# Substitutions in an antibody Fv against a bacterial ABM domain-containing protein

The target is a bacterial ABM domain-containing protein: MSITVNLYYSGINGNARKFAEEMENSGTAAAIRNEDGNEKYEYFFPMNDPETVLLIDSWRDQNAIDAHHASPMMTTIAHLRNKYDLHMKVERYVSDTVEVPSSDVKFIRE

The starting Fv, numbered sequentially along each chain: VH: QVQLQESGPGLVKPSQTLSLTCSFSGFSVSYWGASYGWIRQPSGKGLEWLAHIYAGKTANYNPSLKSRLTISKDTSKNQVSLKITSVTAADTAVYFCARLDLYDLNFDSWGQGTLVTVSS VL: DIQMTQSTSSLSASVGDRVTITCRASQSIIDGLNWYQQKPGKAVKLLIYWASNLESGVPSRFSGSGSGTDYTLTISSLQQEDFATYFCQQHYDNPYTFGQGTKLEIK

The two are predicted to dock like this:
Amino acid sequence: MSITVNLYYSGINGNARKFAEEMENSGTAAAIRNEDGNEKYEYFFPMNDPETVLLIDSWRDQNAIDAHHASPMMTTIAHLRNKYDLHMKVERYVSDTVEVPSSDVKFIRE
Amino acid sequence: QVQLQESGPGLVKPSQTLSLTCSFSGFSVSYWGASYGWIRQPSGKGLEWLAHIYAGKTANYNPSLKSRLTISKDTSKNQVSLKITSVTAADTAVYFCARLDLYDLNFDSWGQGTLVTVSS
Amino acid sequence: DIQMTQSTSSLSASVGDRVTITCRASQSIIDGLNWYQQKPGKAVKLLIYWASNLESGVPSRFSGSGSGTDYTLTISSLQQEDFATYFCQQHYDNPYTFGQGTKLEIK
């Protein structure tokens, strides 16, 4: 069952955005997307909070997350978070395995 | 408040298997932001990391001891266990369980330790 | 394996002294270093994480500094309750490794 983690990184002086930019520009985010079982690793900006960045982080299963957590990648991420003096709030979701209701199919574009 | 309590045999004979259990309170071992493990300290010596287990039960072991170690997690009992096979006097130590915060990479919670003596 | 060396195994000091404990890594660990306090019969206590961040509830007299391979823990004004053994620990690479400890004793 796919697992999605929402990480809200918050800082001051635009540091959350600088963190997200360094994660992308260093190639770190691209490397995470290439890890076995990563399904999404994307940064988003809240419309009304310039000091927060949302990461949507999706994995195939808990074993994929365990491998990520055991990797040196975690040291790189934690170092950058510390460099930019960020704190974070984490929300975790498990994918609903119920298929899309037939009444909703007409609103979905492929 | 997170609390960790080690439980072990106290005395084990050489060549036997040492079994240790860590009970958690105030925290679930199924929490995805932490891993759980064992660290030991022989008398008058430094700390030695032994093993960790992650939320999905993936285990990571100290390579020098890997062949003798088994770490496991029982989420229904909120416990983490370690087995060490074929013990010798060199395995005499205080054994600590600890929680590793996976975001800051620190051992933020430790048990008080349990002494295990390997003696004939 | 990354070796962590605390060159001083025992240090004597008086209440009120400024105390510095050092730790050296066998390779750069990019601030991936924690400091812990150990007292007999007590749970080990995290003091400093990521070389310089003070853990919640730890007195402000404790501070950490350093970079690369060389790190220090400083107690700015030693208190009676600070007599303990102090360990550094790296988390840059597995296996995570600890210094051998520095025992701080009352003079």

None of these binders has been made or tested; all structures and binding effects are predictions.

## Step 1

Is the binder predicted to be weaker or stronger with VH Trp32 to Tyr and VL Asn53 to Ser? Neither. Tyr32 keeps tryptophan's contact with target Arg92 and also reaches target Val90, while the shorter Ser53 loses the hydrogen bond to target Asn82. These changes may cancel, or each may matter little. The start remains the running best.

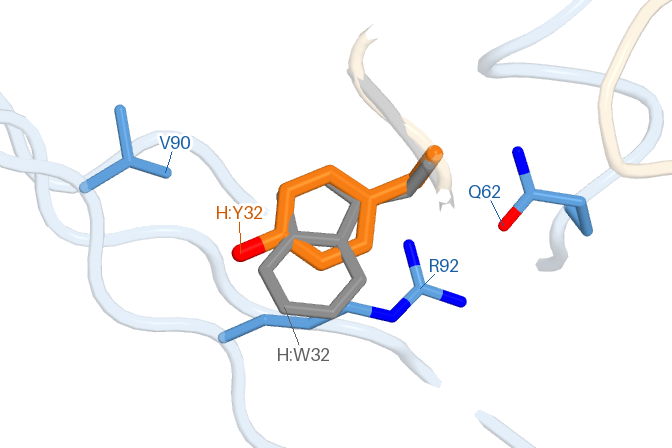
VH Trp32 to Tyr near target Gln62, Val90 and Arg92, with the old side chain gray, the new one orange and target residues blue. The close-ups each come from a single predicted structure, whose polar contacts are dashed; the discussion ignores those that don't recur across predictions.

## Step 2

Is the variant with VH Gly56 to Ala and VH Thr58 to Asp predicted to bind better? No, worse, so we discard it. Both positions keep their backbone hydrogen bonds to target Asp66, and Ala56 adds packing against target Gln62 and Asn63. But threonine's side-chain bond to Asp66 disappears, and VH Leu105 loses contact with target Thr75. Replacing a hydroxyl with a carboxylate beside an acid is the likely problem, though the pair cannot establish that.

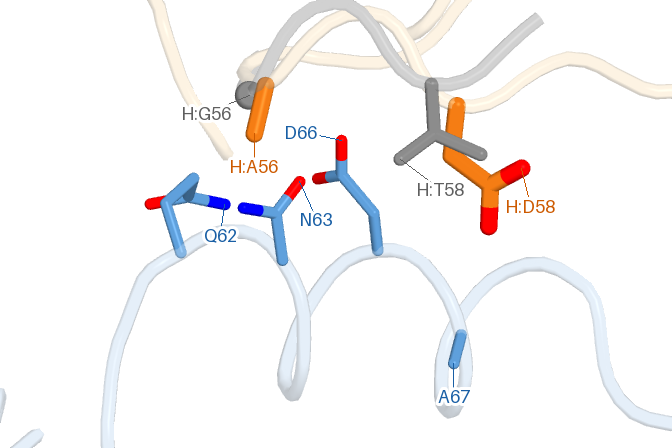
VH Gly56 to Ala and Thr58 to Asp near target Gln62, Asn63 and Asp66.

## Step 3

Does VH Gly56 to Glu strengthen predicted binding? No, it becomes far weaker, and we keep glycine. Its backbone bonds to target Asp66, whereas the glutamate variant cannot be placed reliably on the target. Repulsion between the acids is a reasonable inference.

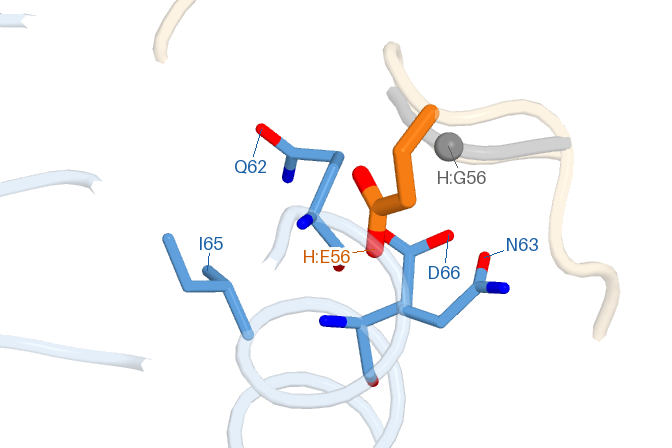
VH Gly56 to Glu, overlaid on the earlier pose, near target Gln62, Asn63 and Asp66.

## Step 4

What happens to predicted binding with VH Ala55 to Ser and VH Lys57 to Asp? Very little, and the running best stands. Position 55 still rests against target Gln62, and position 57 still bonds to target Asp66. That bond uses the backbone, which may explain why the charge reversal is tolerated.

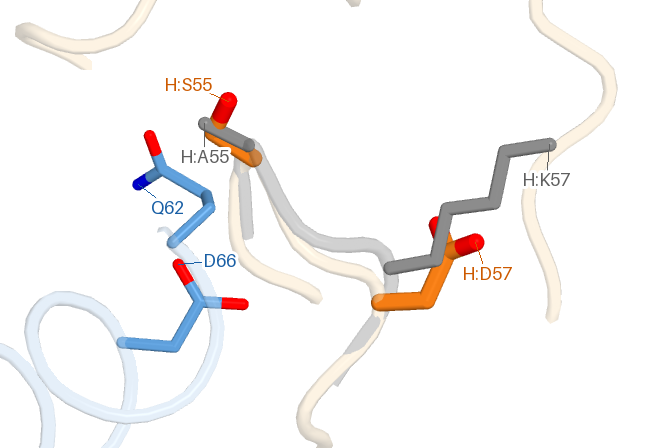
VH Ala55 to Ser and Lys57 to Asp near target Gln62 and Asp66.

## Step 5

Is VH Trp32 to Lys expected to outperform the running best? No, it underperforms, so tryptophan stays. Lysine still lies against target Arg92, but replaces an aromatic face with a positive charge that probably repels it. Elsewhere, hydrogen bonds appear to target Asp66, Ala70 and Thr75, while the salt bridge from VH Asp104 to target Arg81 is lost.

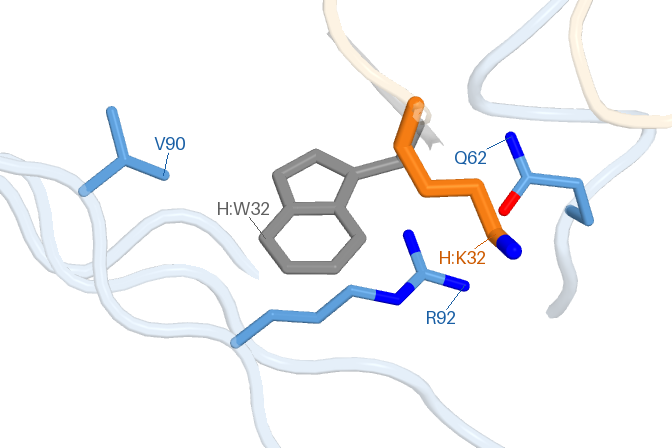
VH Trp32 to Lys near target Gln62, Val90 and Arg92.

## Step 6

Weaker or stronger in the prediction: VH Ala55 to Gln with VH Gly56 to Arg? Neither, so we leave both behind. Gln55 keeps the contact with target Gln62 and gains a backbone bond to target Asp66. Arg56 retains its backbone bond and packs against both residues, and VH Tyr54 gains a bond to the backbone of target His69. However, VH Lys57 and Thr58 lose their hydrogen bonds to Asp66, suggesting an even trade.

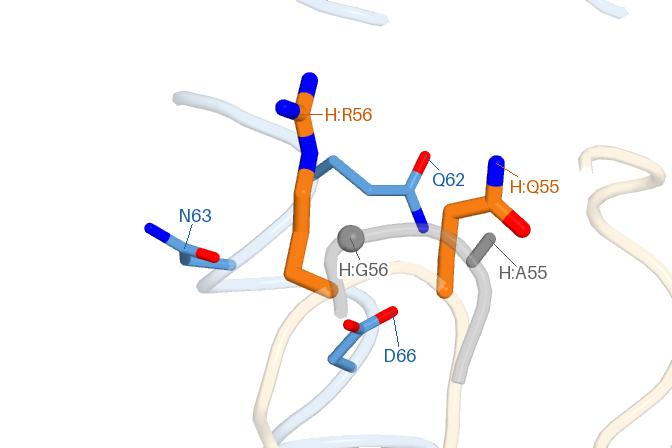
VH Ala55 to Gln and Gly56 to Arg near target Gln62, Asn63 and Asp66.

## Step 7

Is VL Tyr92 to Ser predicted to give a better binder? No, a comparable one, and tyrosine stays. Either residue only grazes target Thr75, so the ring seems to contribute little here. New packing of VH Leu105 on target Met74 and VL Trp50 on target Thr75 brings no clear benefit.

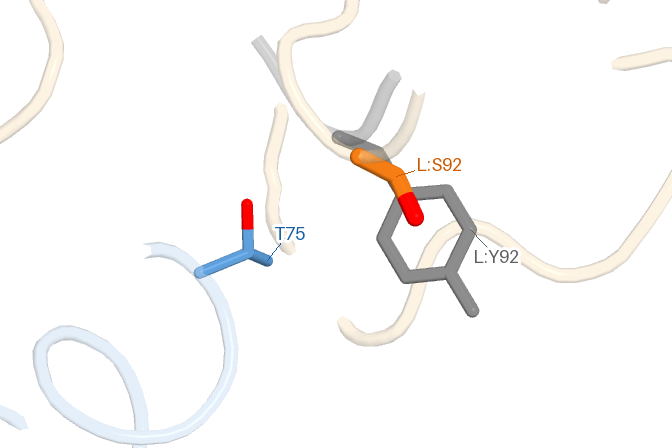
VL Tyr92 to Ser near target Thr75.

## Step 8

Do VH Leu102 to Asn and VL Asn94 to Lys strengthen modelled binding? Yes, and this becomes the running best. Leucine only packs against target His69, while the similarly sized asparagine also hydrogen-bonds to it. Lys94 reaches the backbone of target Ala70 with a hydrogen bond, where the shorter Asn94 has no lasting contact. VH Tyr103 also gains packing against target Met74. Either substitution, or both, could supply the gain.

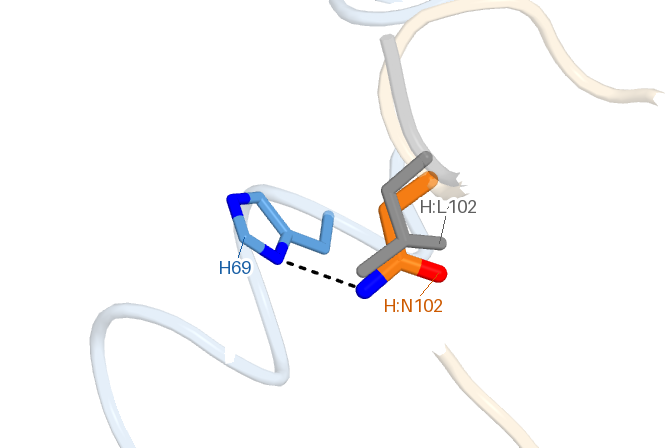
VH Leu102 to Asn near target His69.

## Step 9

What happens to computed binding with VH Tyr54 to Lys and VH Gly56 to Asn? It gets far weaker, and we drop the pair. In the running best, Tyr54 lies across target Asp66, His69 and Ala70, and the Gly56 backbone bonds to Asp66. The variant has no dependable binding pose. Losing the broad aromatic surface is a plausible cause, but Asn56 may contribute.

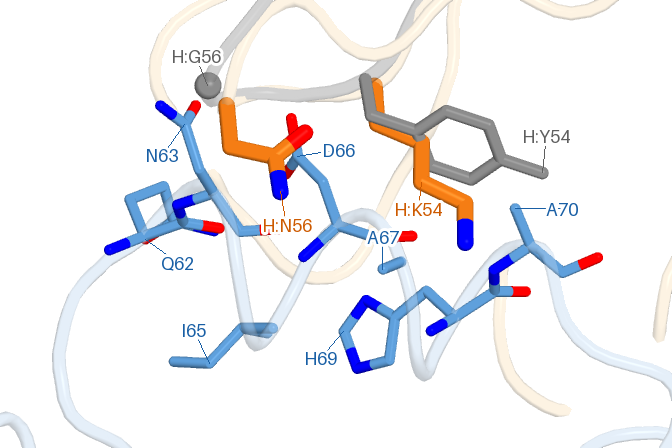
VH Tyr54 to Lys and Gly56 to Asn, overlaid on the earlier pose, near target Asp66, His69 and Ala70.

## Step 10

Do VH Asp104 to Gly and VL Tyr92 to His outperform the running best? No, predicted binding is far worse, so neither is kept. The variant's placement is too uncertain to read contacts from. Glycine cannot form aspartate's salt bridge with target Arg81 and may loosen the loop. Since position 92 only brushes target Thr75 and tolerates serine, suspicion falls on Gly104, without proof.

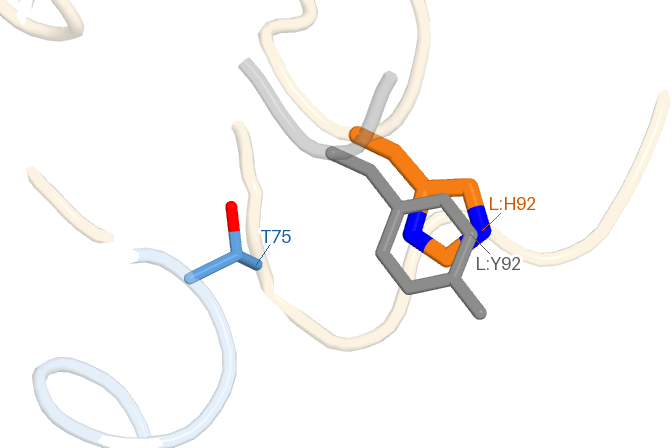
VL Tyr92 to His, overlaid on the earlier pose, near target Thr75.

## Step 11

Is predicted binding weaker or stronger with VH Lys57 to Asp and VH Asn60 to Val? Stronger, and both carry forward. Position 57 keeps its backbone bond to target Asp66, and position 60 still hardly reaches target Ala70, so the contacts do not explain the gain. The neutral pair containing Asp57 in step 4 hints at a role for valine, but the backgrounds differ.

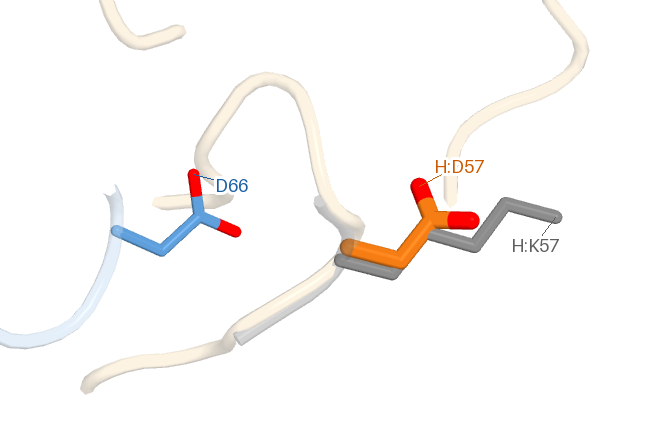
VH Lys57 to Asp near target Asp66.

## Step 12

Is the VL Tyr92 to Lys variant predicted to be the better binder? No, it is comparable, and the running best holds. Lysine, like tyrosine, only skims target Thr75, which again suggests a permissive position.

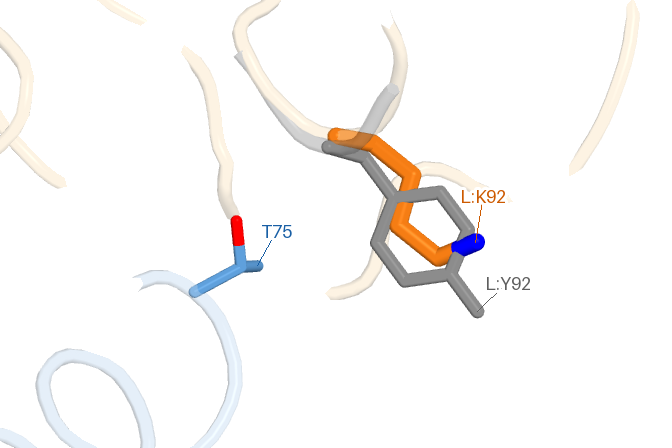
VL Tyr92 to Lys near target Thr75.

## Step 13

Do VH Gly56 to Leu and VH Tyr103 to Leu strengthen predicted binding? No, it gets far weaker, and we keep neither. In the running best, Tyr103 packs against target Met74 and Met88 and bonds through its backbone to target Arg81, while Gly56 bonds to target Asp66. No convincing pose emerges for the variant. Leucine may fill the space by the methionines poorly, or suit the polar surroundings of position 56 badly; we cannot separate these effects.

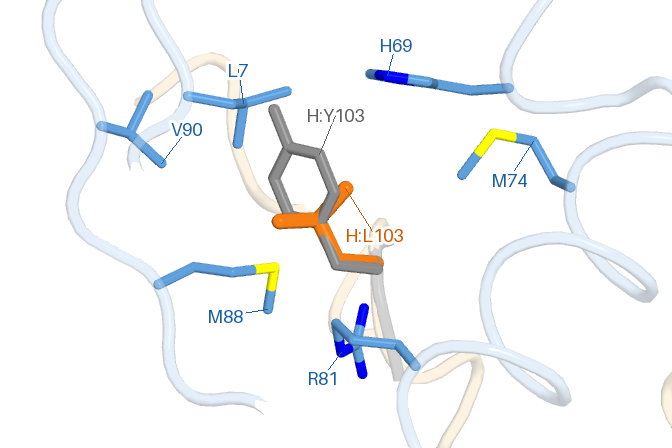
VH Tyr103 to Leu near target Met74, Arg81 and Met88.

## Step 14

What happens to predicted binding if we go with VL His91 to Pro? It improves, giving a new running best. Both residues make only marginal contact with target Thr75. The difference appears at VL Asp31, which now packs against target His79 and hydrogen-bonds to it and to target Asn82. Proline restricts the backbone, so it may help indirectly by repositioning the neighbouring loop.

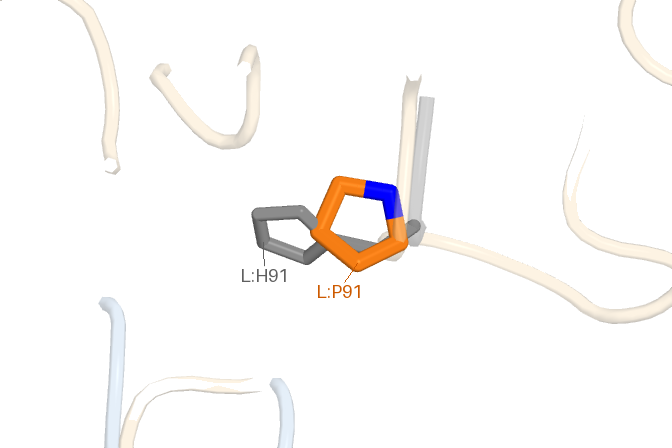
VL His91 to Pro, with no target residue close enough to be drawn.

## Step 15

Is VH Gly56 to Ala expected to outperform the running best? No, they perform alike, and glycine stays. Alanine keeps the backbone bond to target Asp66 and adds packing against target Gln62 and Asn63, while VH Ala55 gains a backbone bond to Asp66. This tolerance points toward Asp58 as the trouble in step 2, although the background has changed.

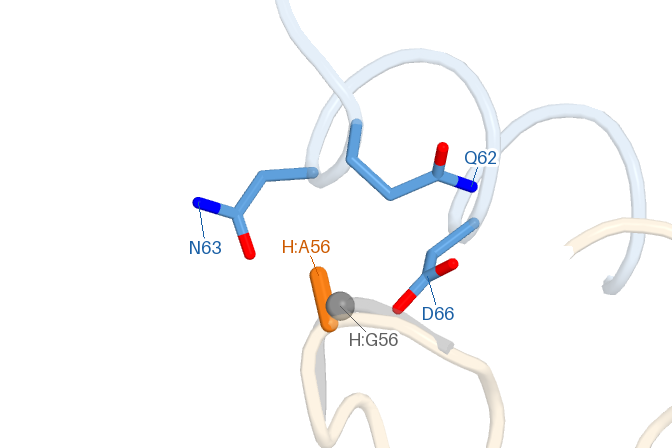
VH Gly56 to Ala near target Gln62, Asn63 and Asp66.

## What this target wants

The overall best carries VH Lys57 to Asp, Asn60 to Val and Leu102 to Asn, with VL His91 to Pro and Asn94 to Lys. It is predicted to bind far better than the start, with a confidently modelled interface.

Its sequence: VH: QVQLQESGPGLVKPSQTLSLTCSFSGFSVSYWGASYGWIRQPSGKGLEWLAHIYAGDTAVYNPSLKSRLTISKDTSKNQVSLKITSVTAADTAVYFCARLDNYDLNFDSWGQGTLVTVSS VL: DIQMTQSTSSLSASVGDRVTITCRASQSIIDGLNWYQQKPGKAVKLLIYWASNLESGVPSRFSGSGSGTDYTLTISSLQQEDFATYFCQQPYDKPYTFGQGTKLEIK

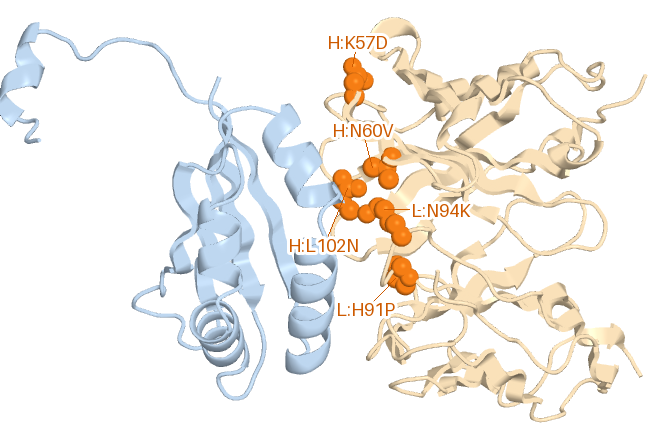
The final complex, with the target pale blue, the binder pale orange and side chains that differ from the start as orange spheres.

The predictions favor aromatic side chains at VH 32, against target Val90 and Arg92, and probably at VH 54, across the Asp66 to Ala70 helix, and VH 103, against Met74 and Met88. VH Leu105, VL Ile30 and VL Trp50 add packing along target Met74 to His79, though no step varies them.

Among polar contacts, they favor backbone bonds from VH 56 to 58 to target Asp66, apparently helped by a hydroxyl at VH 58, and an acid at VH 104 facing target Arg81. VH Asn102 and VL Lys94 are favored as a pair, bonding to target His69 and Ala70. So are VH Asp57 and Val60, for unclear reasons. Proline is favored at VL 91, where it accompanies bonds from VL Asp31 to target His79 and Asn82, while VL 92 accepts tyrosine, serine or lysine.

The main thing to avoid appears to be like charge facing the target: lysine at VH 32 beside Arg92, or an acid at VH 56, and probably VH 58, beside Asp66. Nearby VH 57, which binds through its backbone, accepts either charge.